# Tuning a nanobody against a Helotiales cullin neddylation protein

The target is the Defective in cullin neddylation protein from Helotiales, possibly just one domain of it. All structures and changes in binding described here come from computation, not from measurement.

Target: MPPNGQQRSMLNEFMQITGVSERNALKILKSAGWKLETACDSFFQGNGTPAQAKEKESLTRLFESYRTSNDDADMVGVDGTMKYFGDDLGINLEGVEFLIPCEIIQVPSIGEMTKDGFVEGWKNLGLDTLPKQKEYISKAKDSLSTDVDLFKRVYKHTFVCAREKGQKALSLELASVYWELLFNSPGRTWKTGSTDWIKLWLEFLGQNWKKSVNKDLWNQTYQFHAKTVEDESLSFWTEDSAWPSVIDEFVAWVKKNRGDSEEVGETMETD

Starting nanobody: EVQLVESGGGLVQAGGSLRLSCVASGISIKTNLMAWYRQPPGNERDWVATIFFHLTRYADSVKGRFTVSRDNAKNTLYLQMNSLEPEDTATYYCWDEAGDIWGQGTLVTVSS

Predicted complex (target, then binder):
């Protein structure tokens, strides 16, 4: 049934507001009883187009295919999660790229995924099939070291999903695992000129620290990393800086190690 | 009752290989952070390697020579030690981070 003059005017206005195709706009307006406000409310509240509804259905079926009899309702446990990531997405589970889909689908704890996180995370990207998901992840892996916004999202979510449920902090051992993963290739290599910062950081912590890693230290380590990239000499650091004490101790430790290897001019002058 | 039992230690010549095993009972190691530590004679316990799911870390002194792995069906953690050096002589312990549980240890002696 073609729209009448009033309906065509509303169709054009709805398309201008939402940016959807004429075909999808017609379906939404018909479902809303040809009331523009109702259609807009429905669209902006996440009911979306028929294509988005179909994506949700496709993603729901995909999620359910990974559930086992031992999984809690609306959850996939470790076996299904690792099958999905490793076997079906083809992700190197030993590499940093494992953390990319963890951020996309908002994994609450490593080795688990929720129905809501899986469906909404992929739906927000329009990636409702395994081939599309694989292609996206492959491109994201190649960009992880250079795309600051991507790396920051992955870095921040790693703290969230790596800690145990109900805990506010990471164990030093877990934090060390993920720092090493994130700050080496294909992650964001934390090395400058003559300094291998990630090696020194983990060496320092292993020798001199026994406390867990809270959210502030996790976030401030990223900020400190950014400062060292700009200034390997650490001239940005002062005793008045507002760094966590472990970072102040690390700076002192680094400076001591540099002092113990005091650079002597290599030029031997002979007369 | 939770127990970790190491085995596979012994006397080996420099350049040789050994595989250590750590059998867990009373817990599942599938989802836990597990690690190997070693205590050289007269010294403190040193970290060797860590495994969490498929993620591994190694001390610099063993990188490229040692490999940590696990068999979830056997609930067993392994440490494959290749190109052994006299400095690798120590009692080796496995550790479950979540429960802070240690095994009794297995002695590795590397002769020159």
């Amino acid at each position: 049934m073609p729209p009448n003059g009033q309906q065509r005017s509303m169709l054009n206005e709805f398309m201008q507001i939402t940016g959807v195709s004429e075909r999808n706009a017609l379906k939404i307006l018909k479902s809303a009883g040809w009331k523009l406000e109702t259609a807009c409310d429905s669209f902006f509240q996440g009911n979306g187009t028929p294509a988005q509804a179909k994506e949700k259905e496709s993603l729901t079926r995909l999620f359910e295919s990974y559930r086992t009899s031992n999984d809690d309702a609306d959850m996939v446990g470790v076996d299904g999660t690792m099958k999905y990531f490793g076997d079906d997405l083809g992700i190197n589970l030993e590499g940093v790229e494992f953390l990319i889909p963890c951020e996309i689908i908002q994994v609450p704890s490593i080795g688990e995924m929720t129905k809501d996180g899986f469906v909404e995370g992929w739906k927000n990207l329009g990636l409702d099939t395994l081939p599309k998901q694989k292609e996206y992840i492959s491109k994201a892996k190649d960009s992880l070291s250079t795309d600051v916004d991507l790396f920051k999202r992955v870095y921040k979510h790693t703290f969230v999903c790596a800690r145990e449920k109900g805990q506010k902090a990471l164990s030093l051992e877990l934090a060390s695992v993920y720092w090493e993963l994130l700050f080496n290739s294909p992650g964001r290599t934390w090395k400058t000129g003559s300094t291998d910062w990630i090696k020194l950081w983990l060496e320092f912590l292993g020798q001199n620290w026994k406390k867990s890693v809270n959210k502030d230290l996790w976030n401030q380590t990223y900020q400190f990393h950014a400062k060292t990239v700009e200034d390997e000499s650490l001239s940005f650091w002062t005793e008045d800086s507002a760094w966590p004490s472990v970072i102040d101790e690390f700076v002192a430790w680094v400076k001591k190690n540099r002092g113990d290897s005091e650079e002597v001019g290599e030029t031997m002058e002979t007369d | 009752e939770v127990q970790l039992v190491e085995s596979g230690g012994g006397l080996v010549q420099a350049g040789g290989s050994l595989r250590l095993s750590c059998v867990a009972s009373g817990i599942s190691i599938k989802t836990n952070l597990m690690a190997w530590y070693r205590q050289p004679p007269g010294n403190e316990r040193d970290w060797v390697a860590t495994i969490f799911f498929h993620l591994t870390r190694y001390a610099d002194s063993v990188k490229g020579r040692f490999t940590v792995s696990r068999d979830n069906a056997k609930n067993t953690l392994y440490l494959q030690m290749n190109s052994l050096e006299p400095e690798d002589t120590a009692t080796y312990y496995c550790w479950d981070e979540a429960g802070d549980i240690w095994g009794q240890g297995t002695l590795v002696t590397v002769s020159s």

Numbering is sequential along each chain, not by an antibody scheme.

The binder makes many of its contacts through CDR2, where F52, F53, H54 and L55 lie against a largely hydrophobic target surface that includes M82, L93, I110, L174, V177 and Y178. CDR1 reaches the target's V78 and L174, and CDR3 sits by its E173. Salt bridges join the binder's K30 to the target's D79, R57 and K63 to E180, and D60 to K199. Each variant is built on the baseline, meaning the best design so far.

## 1. R57K

The binder's R57, in CDR2, rests against the target's S176, V177 and E180 and forms a salt bridge with E180. The predicted affinity for R57K comes back sharply down.

The variant cannot be placed reliably on the target. Lysine keeps the charge, so arginine's reach and flat, hydrogen-bonding tip probably matter too.

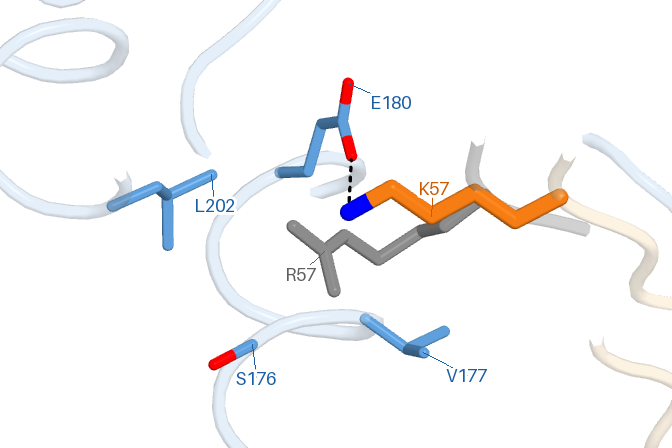
R57K near the target's S176, V177 and E180, with the old side chain gray, the new one orange and target residues blue. Only one of the repeated predictions is pictured each time, with dashes for its possible hydrogen bonds; the text follows the consensus of the predictions, so the two can differ.

## 2. T31L, F52L and L55G

The binder's T31 touches the target's V78, F52 contacts I110, L174 and Y178, and L55 lies against E94, V177, Y178 and L181. If we introduce all three changes, we see much looser predicted binding.

No dependable pose emerges. Losing a ring and a whole leucine side chain plausibly hollows out the hydrophobic contact, though no single change can be blamed.

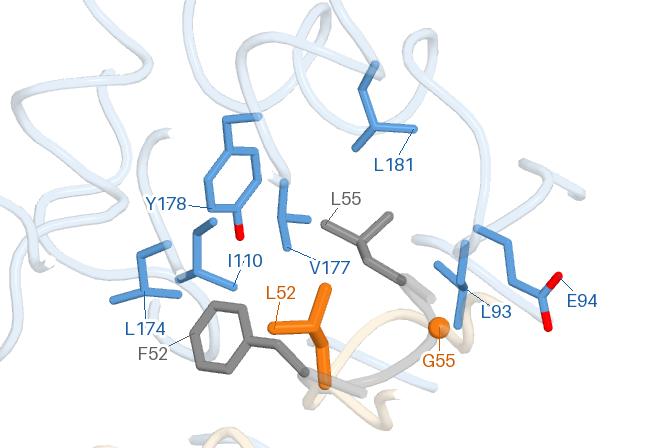
F52L and L55G among the target's I110, L174, V177, Y178 and L181.

## 3. W95Q

The binder's W95, at the base of CDR3, lies against the target's E173. With W95Q, the modelled interaction is strongly disfavoured.

The binding position becomes uncertain. Glutamine cannot supply the indole's broad surface, which may both cover E173 and support the binder's own loops.

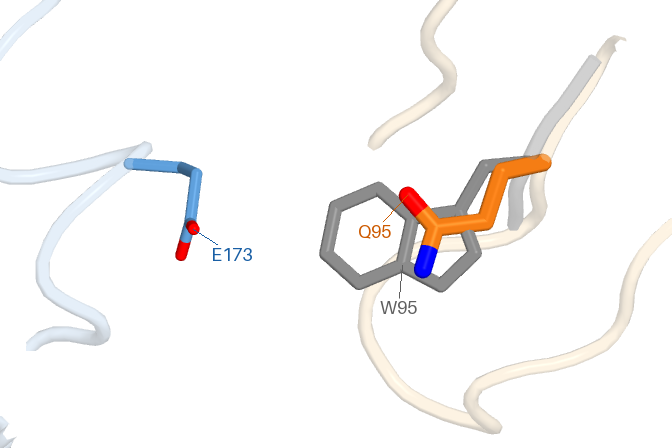
W95Q beside the target's E173.

## 4. S28D, N32D and H54F

The binder's S28 and N32, in CDR1, have no consistent target contact, while H54 sits against the target's L93 and E94. This variant gains predicted strength over the baseline, and all three changes carry forward.

F54 keeps the same partners, neither aspartate makes steady contact, and the binder's F53 loses touch with the target's G111. A more hydrophobic ring may suit L93, but the aspartates could also contribute.

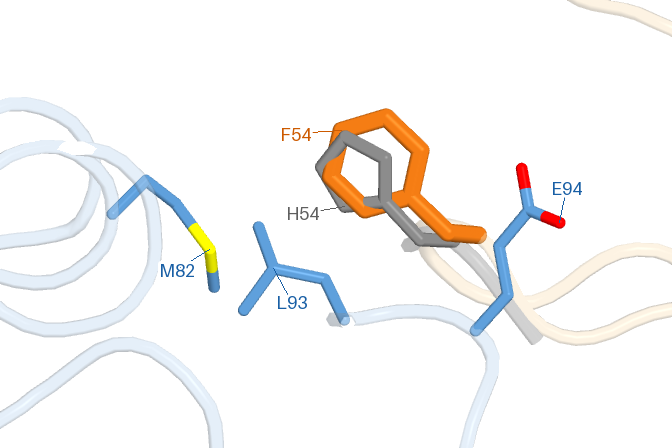
H54F near the target's M82, L93 and E94.

## 5. T50R

The binder's T50, in CDR2, only grazes the target's V177. Computed affinity drops steeply with T50R.

The model finds no convincing placement. Although the target's acidic E180 is nearby, a long, charged side chain probably has too little room here.

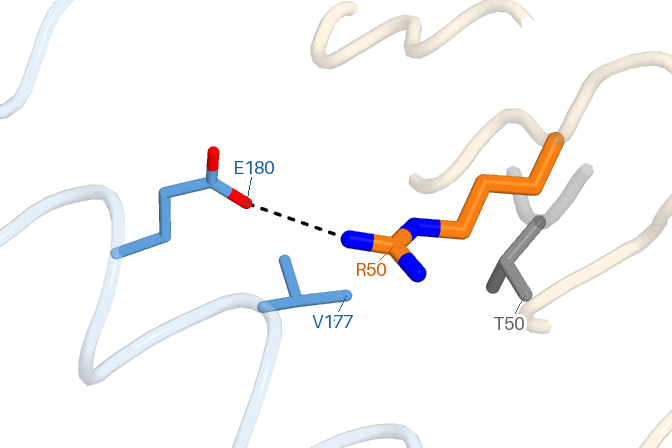
T50R near the target's V177 and E180.

## 6. L33S

The binder's L33, in CDR1, contacts the target's E173 and L174. Swap in serine and binding is predicted to loosen.

S33 still reaches L174 but no longer E173. A small polar residue likely covers this patch less well than leucine.

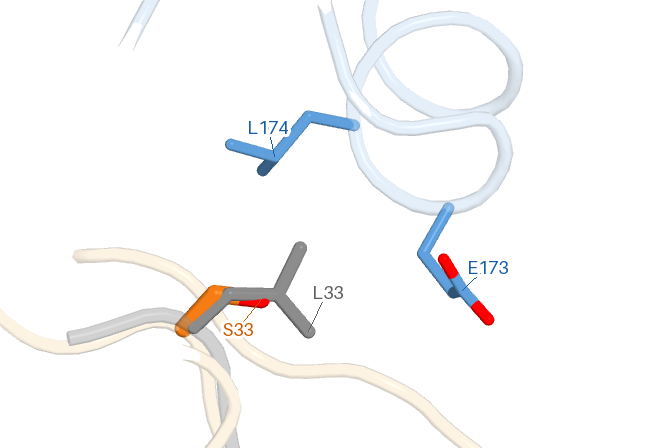
L33S beside the target's E173 and L174.

## 7. F54V

The binder's F54 rests on the target's L93 and E94. Under F54V, the predicted interaction is heavily disfavoured.

Valine touches the same residues, so the contacts alone do not explain the drop. Since histidine and phenylalanine both serve here, ring size or shape may count for more than hydrophobicity alone.

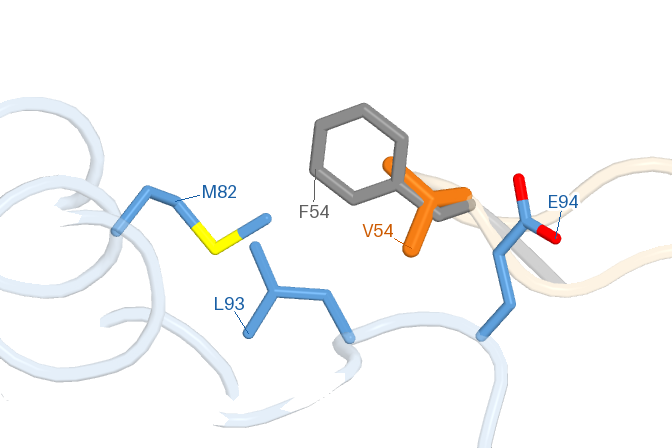
F54V near the target's M82, L93 and E94.

## 8. L55P, T56S and R57K

In this baseline, the binder's L55 contacts the target's E94, F98, V177, Y178 and L181. T56 brushes E180, and R57 forms its salt bridge there. The variant loses a great deal of predicted strength against the baseline.

Its pose is unresolved. R57K was already costly alone and could account for this, while proline may also distort CDR2.

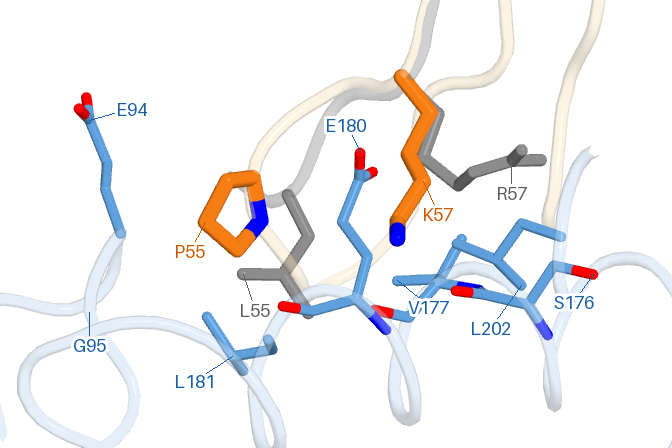
L55P and R57K laid onto the baseline's pose, near the target's E94, V177, E180 and L181.

## 9. F52Y

The binder's F52 touches the target's I110, L174 and Y178. Predicted affinity goes up with F52Y, and this becomes the baseline.

Y52 keeps L174 and Y178 but loses I110, with no new hydrogen bond to explain the gain. The site may simply suit a ring with a polar edge.

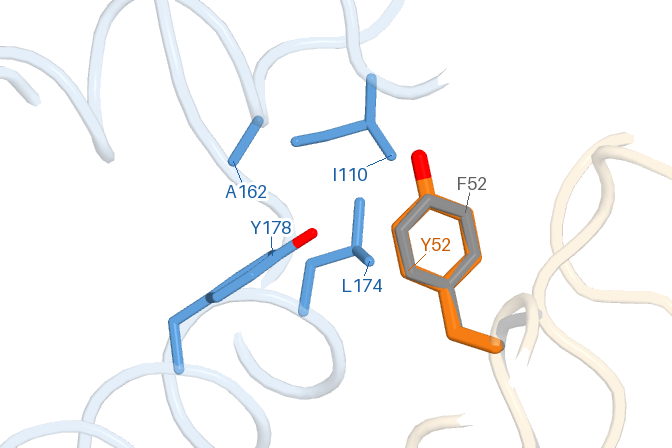
F52Y among the target's I110, A162, L174 and Y178.

## 10. E97D

The binder's E97, in CDR3, hydrogen-bonds to the target's S171 while sitting close to the like-charged E164 and E173. If we shorten it to aspartate, we get far looser modelled binding.

D97 loses the hydrogen bond and is no longer near E173, but stays close to E164. Glutamate's extra length apparently buys a bond that offsets the repulsion.

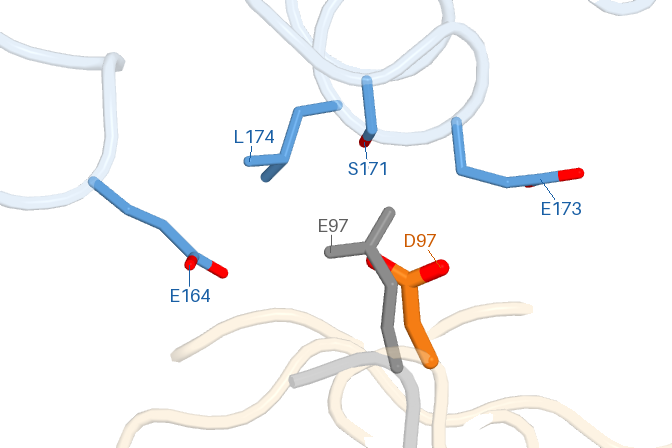
E97D near the target's E164, S171 and E173.

## 11. R57M and W95N

The binder's R57 pairs with the target's E180 and touches S176 and V177, while W95 covers E173. With both replaced, the interaction is expected to be strongly disfavoured.

No trustworthy pose results. Methionine cannot form the salt bridge and asparagine lacks the large ring, so either could be responsible.

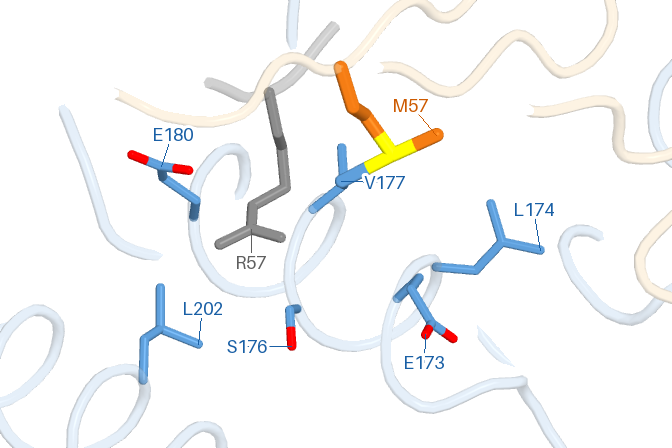
R57M near the target's S176, V177 and E180.

## 12. T31G, Y52R and F54P

The binder's T31 now only skims the target's V78, Y52 contacts L174 and Y178, and F54 contacts L93 and E94. Together these changes leave the predicted interaction far weaker than the baseline's.

Where this variant sits is unclear. Two aromatic rings go at once, and glycine and proline may unsettle the loops, but the effects cannot be separated.

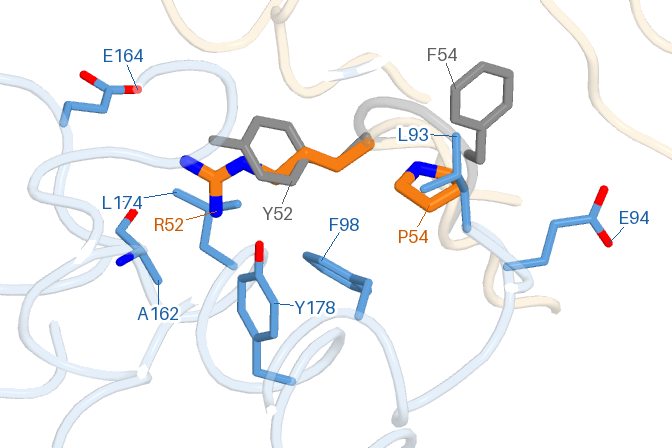
Y52R and F54P laid onto the baseline's pose, near the target's L93, E94, L174 and Y178.

## 13. F54K, L55F and R57N

The binder's F54 lies on the target's L93 and E94, L55 fits among E94, F98, V177, Y178 and L181, and R57 pairs with E180. Computed affinity for this combination falls a long way.

The model again fails to settle on a pose. Losing the ring at 54, crowding 55 and removing the charge at 57 are all plausible causes.

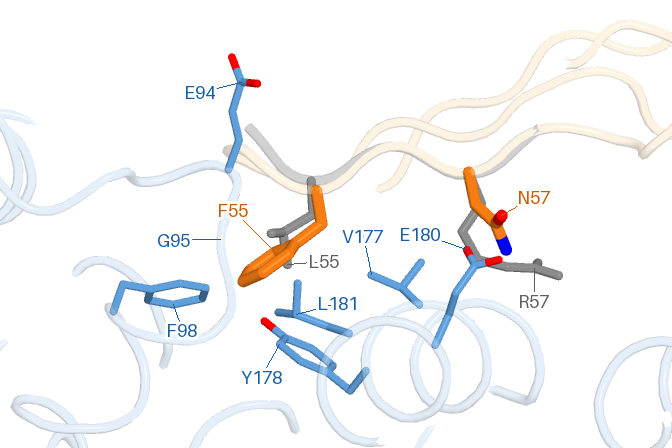
L55F and R57N laid onto the baseline's pose, near the target's F98, V177, Y178, E180 and L181.

## 14. K30W and Y52H

The binder's K30 touches the target's V78 and forms a salt bridge with D79, while Y52 contacts L174 and Y178. If we introduce both changes, predicted binding becomes much tighter, and both are kept.

W30 gives up the salt bridge but lies against V78 and M82. H52 keeps both partners and adds a hydrogen bond to Y178, and the binder's F53 regains the target's G111. Broader hydrophobic cover and the new bond may both help, though neither change is tested alone.

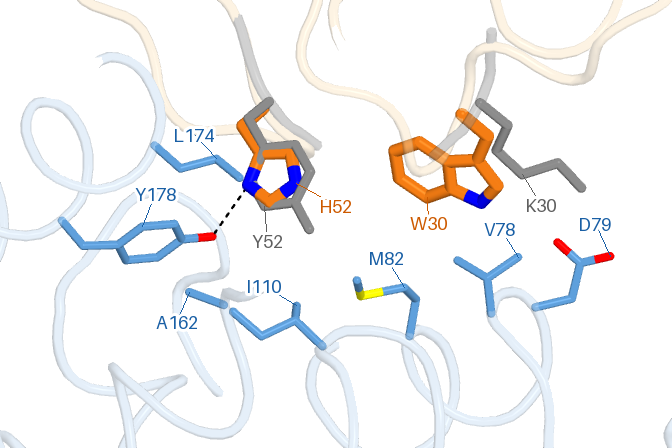
K30W and Y52H near the target's V78, D79, M82, L174 and Y178.

## What this target wants

The best design is variant 14, which differs from the start by S28D, K30W, N32D, F52H and H54F. Its modelled interface is confident, and its predicted binding is far stronger than the starting nanobody's.

Final nanobody: EVQLVESGGGLVQAGGSLRLSCVASGIDIWTDLMAWYRQPPGNERDWVATIHFFLTRYADSVKGRFTVSRDNAKNTLYLQMNSLEPEDTATYYCWDEAGDIWGQGTLVTVSS

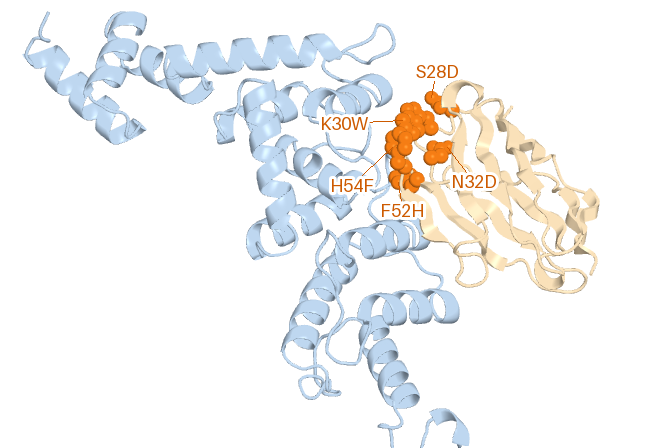
The final complex, with the target pale blue, the binder pale orange and side chains that differ from the start as orange spheres.

The predictions favour a ring-rich CDR2. That means a ring with a polar group at binder position 52, against the target's L174 and Y178, and a ring at 54, against L93 and E94. F53 and L55 complete this surface, although F53 is never varied and L55 changes only in combinations. Tryptophan at 30, over the target's V78 and M82, is favoured together with histidine at 52.

Around that patch, the predictions favour keeping the binder's R57 for the target's E180, E97 for S171, W95 for E173, and L33 for E173 and L174. They argue against arginine at 50, against smaller side chains at 33, 54 and 95, and against even the charge-preserving swaps R57K and E97D.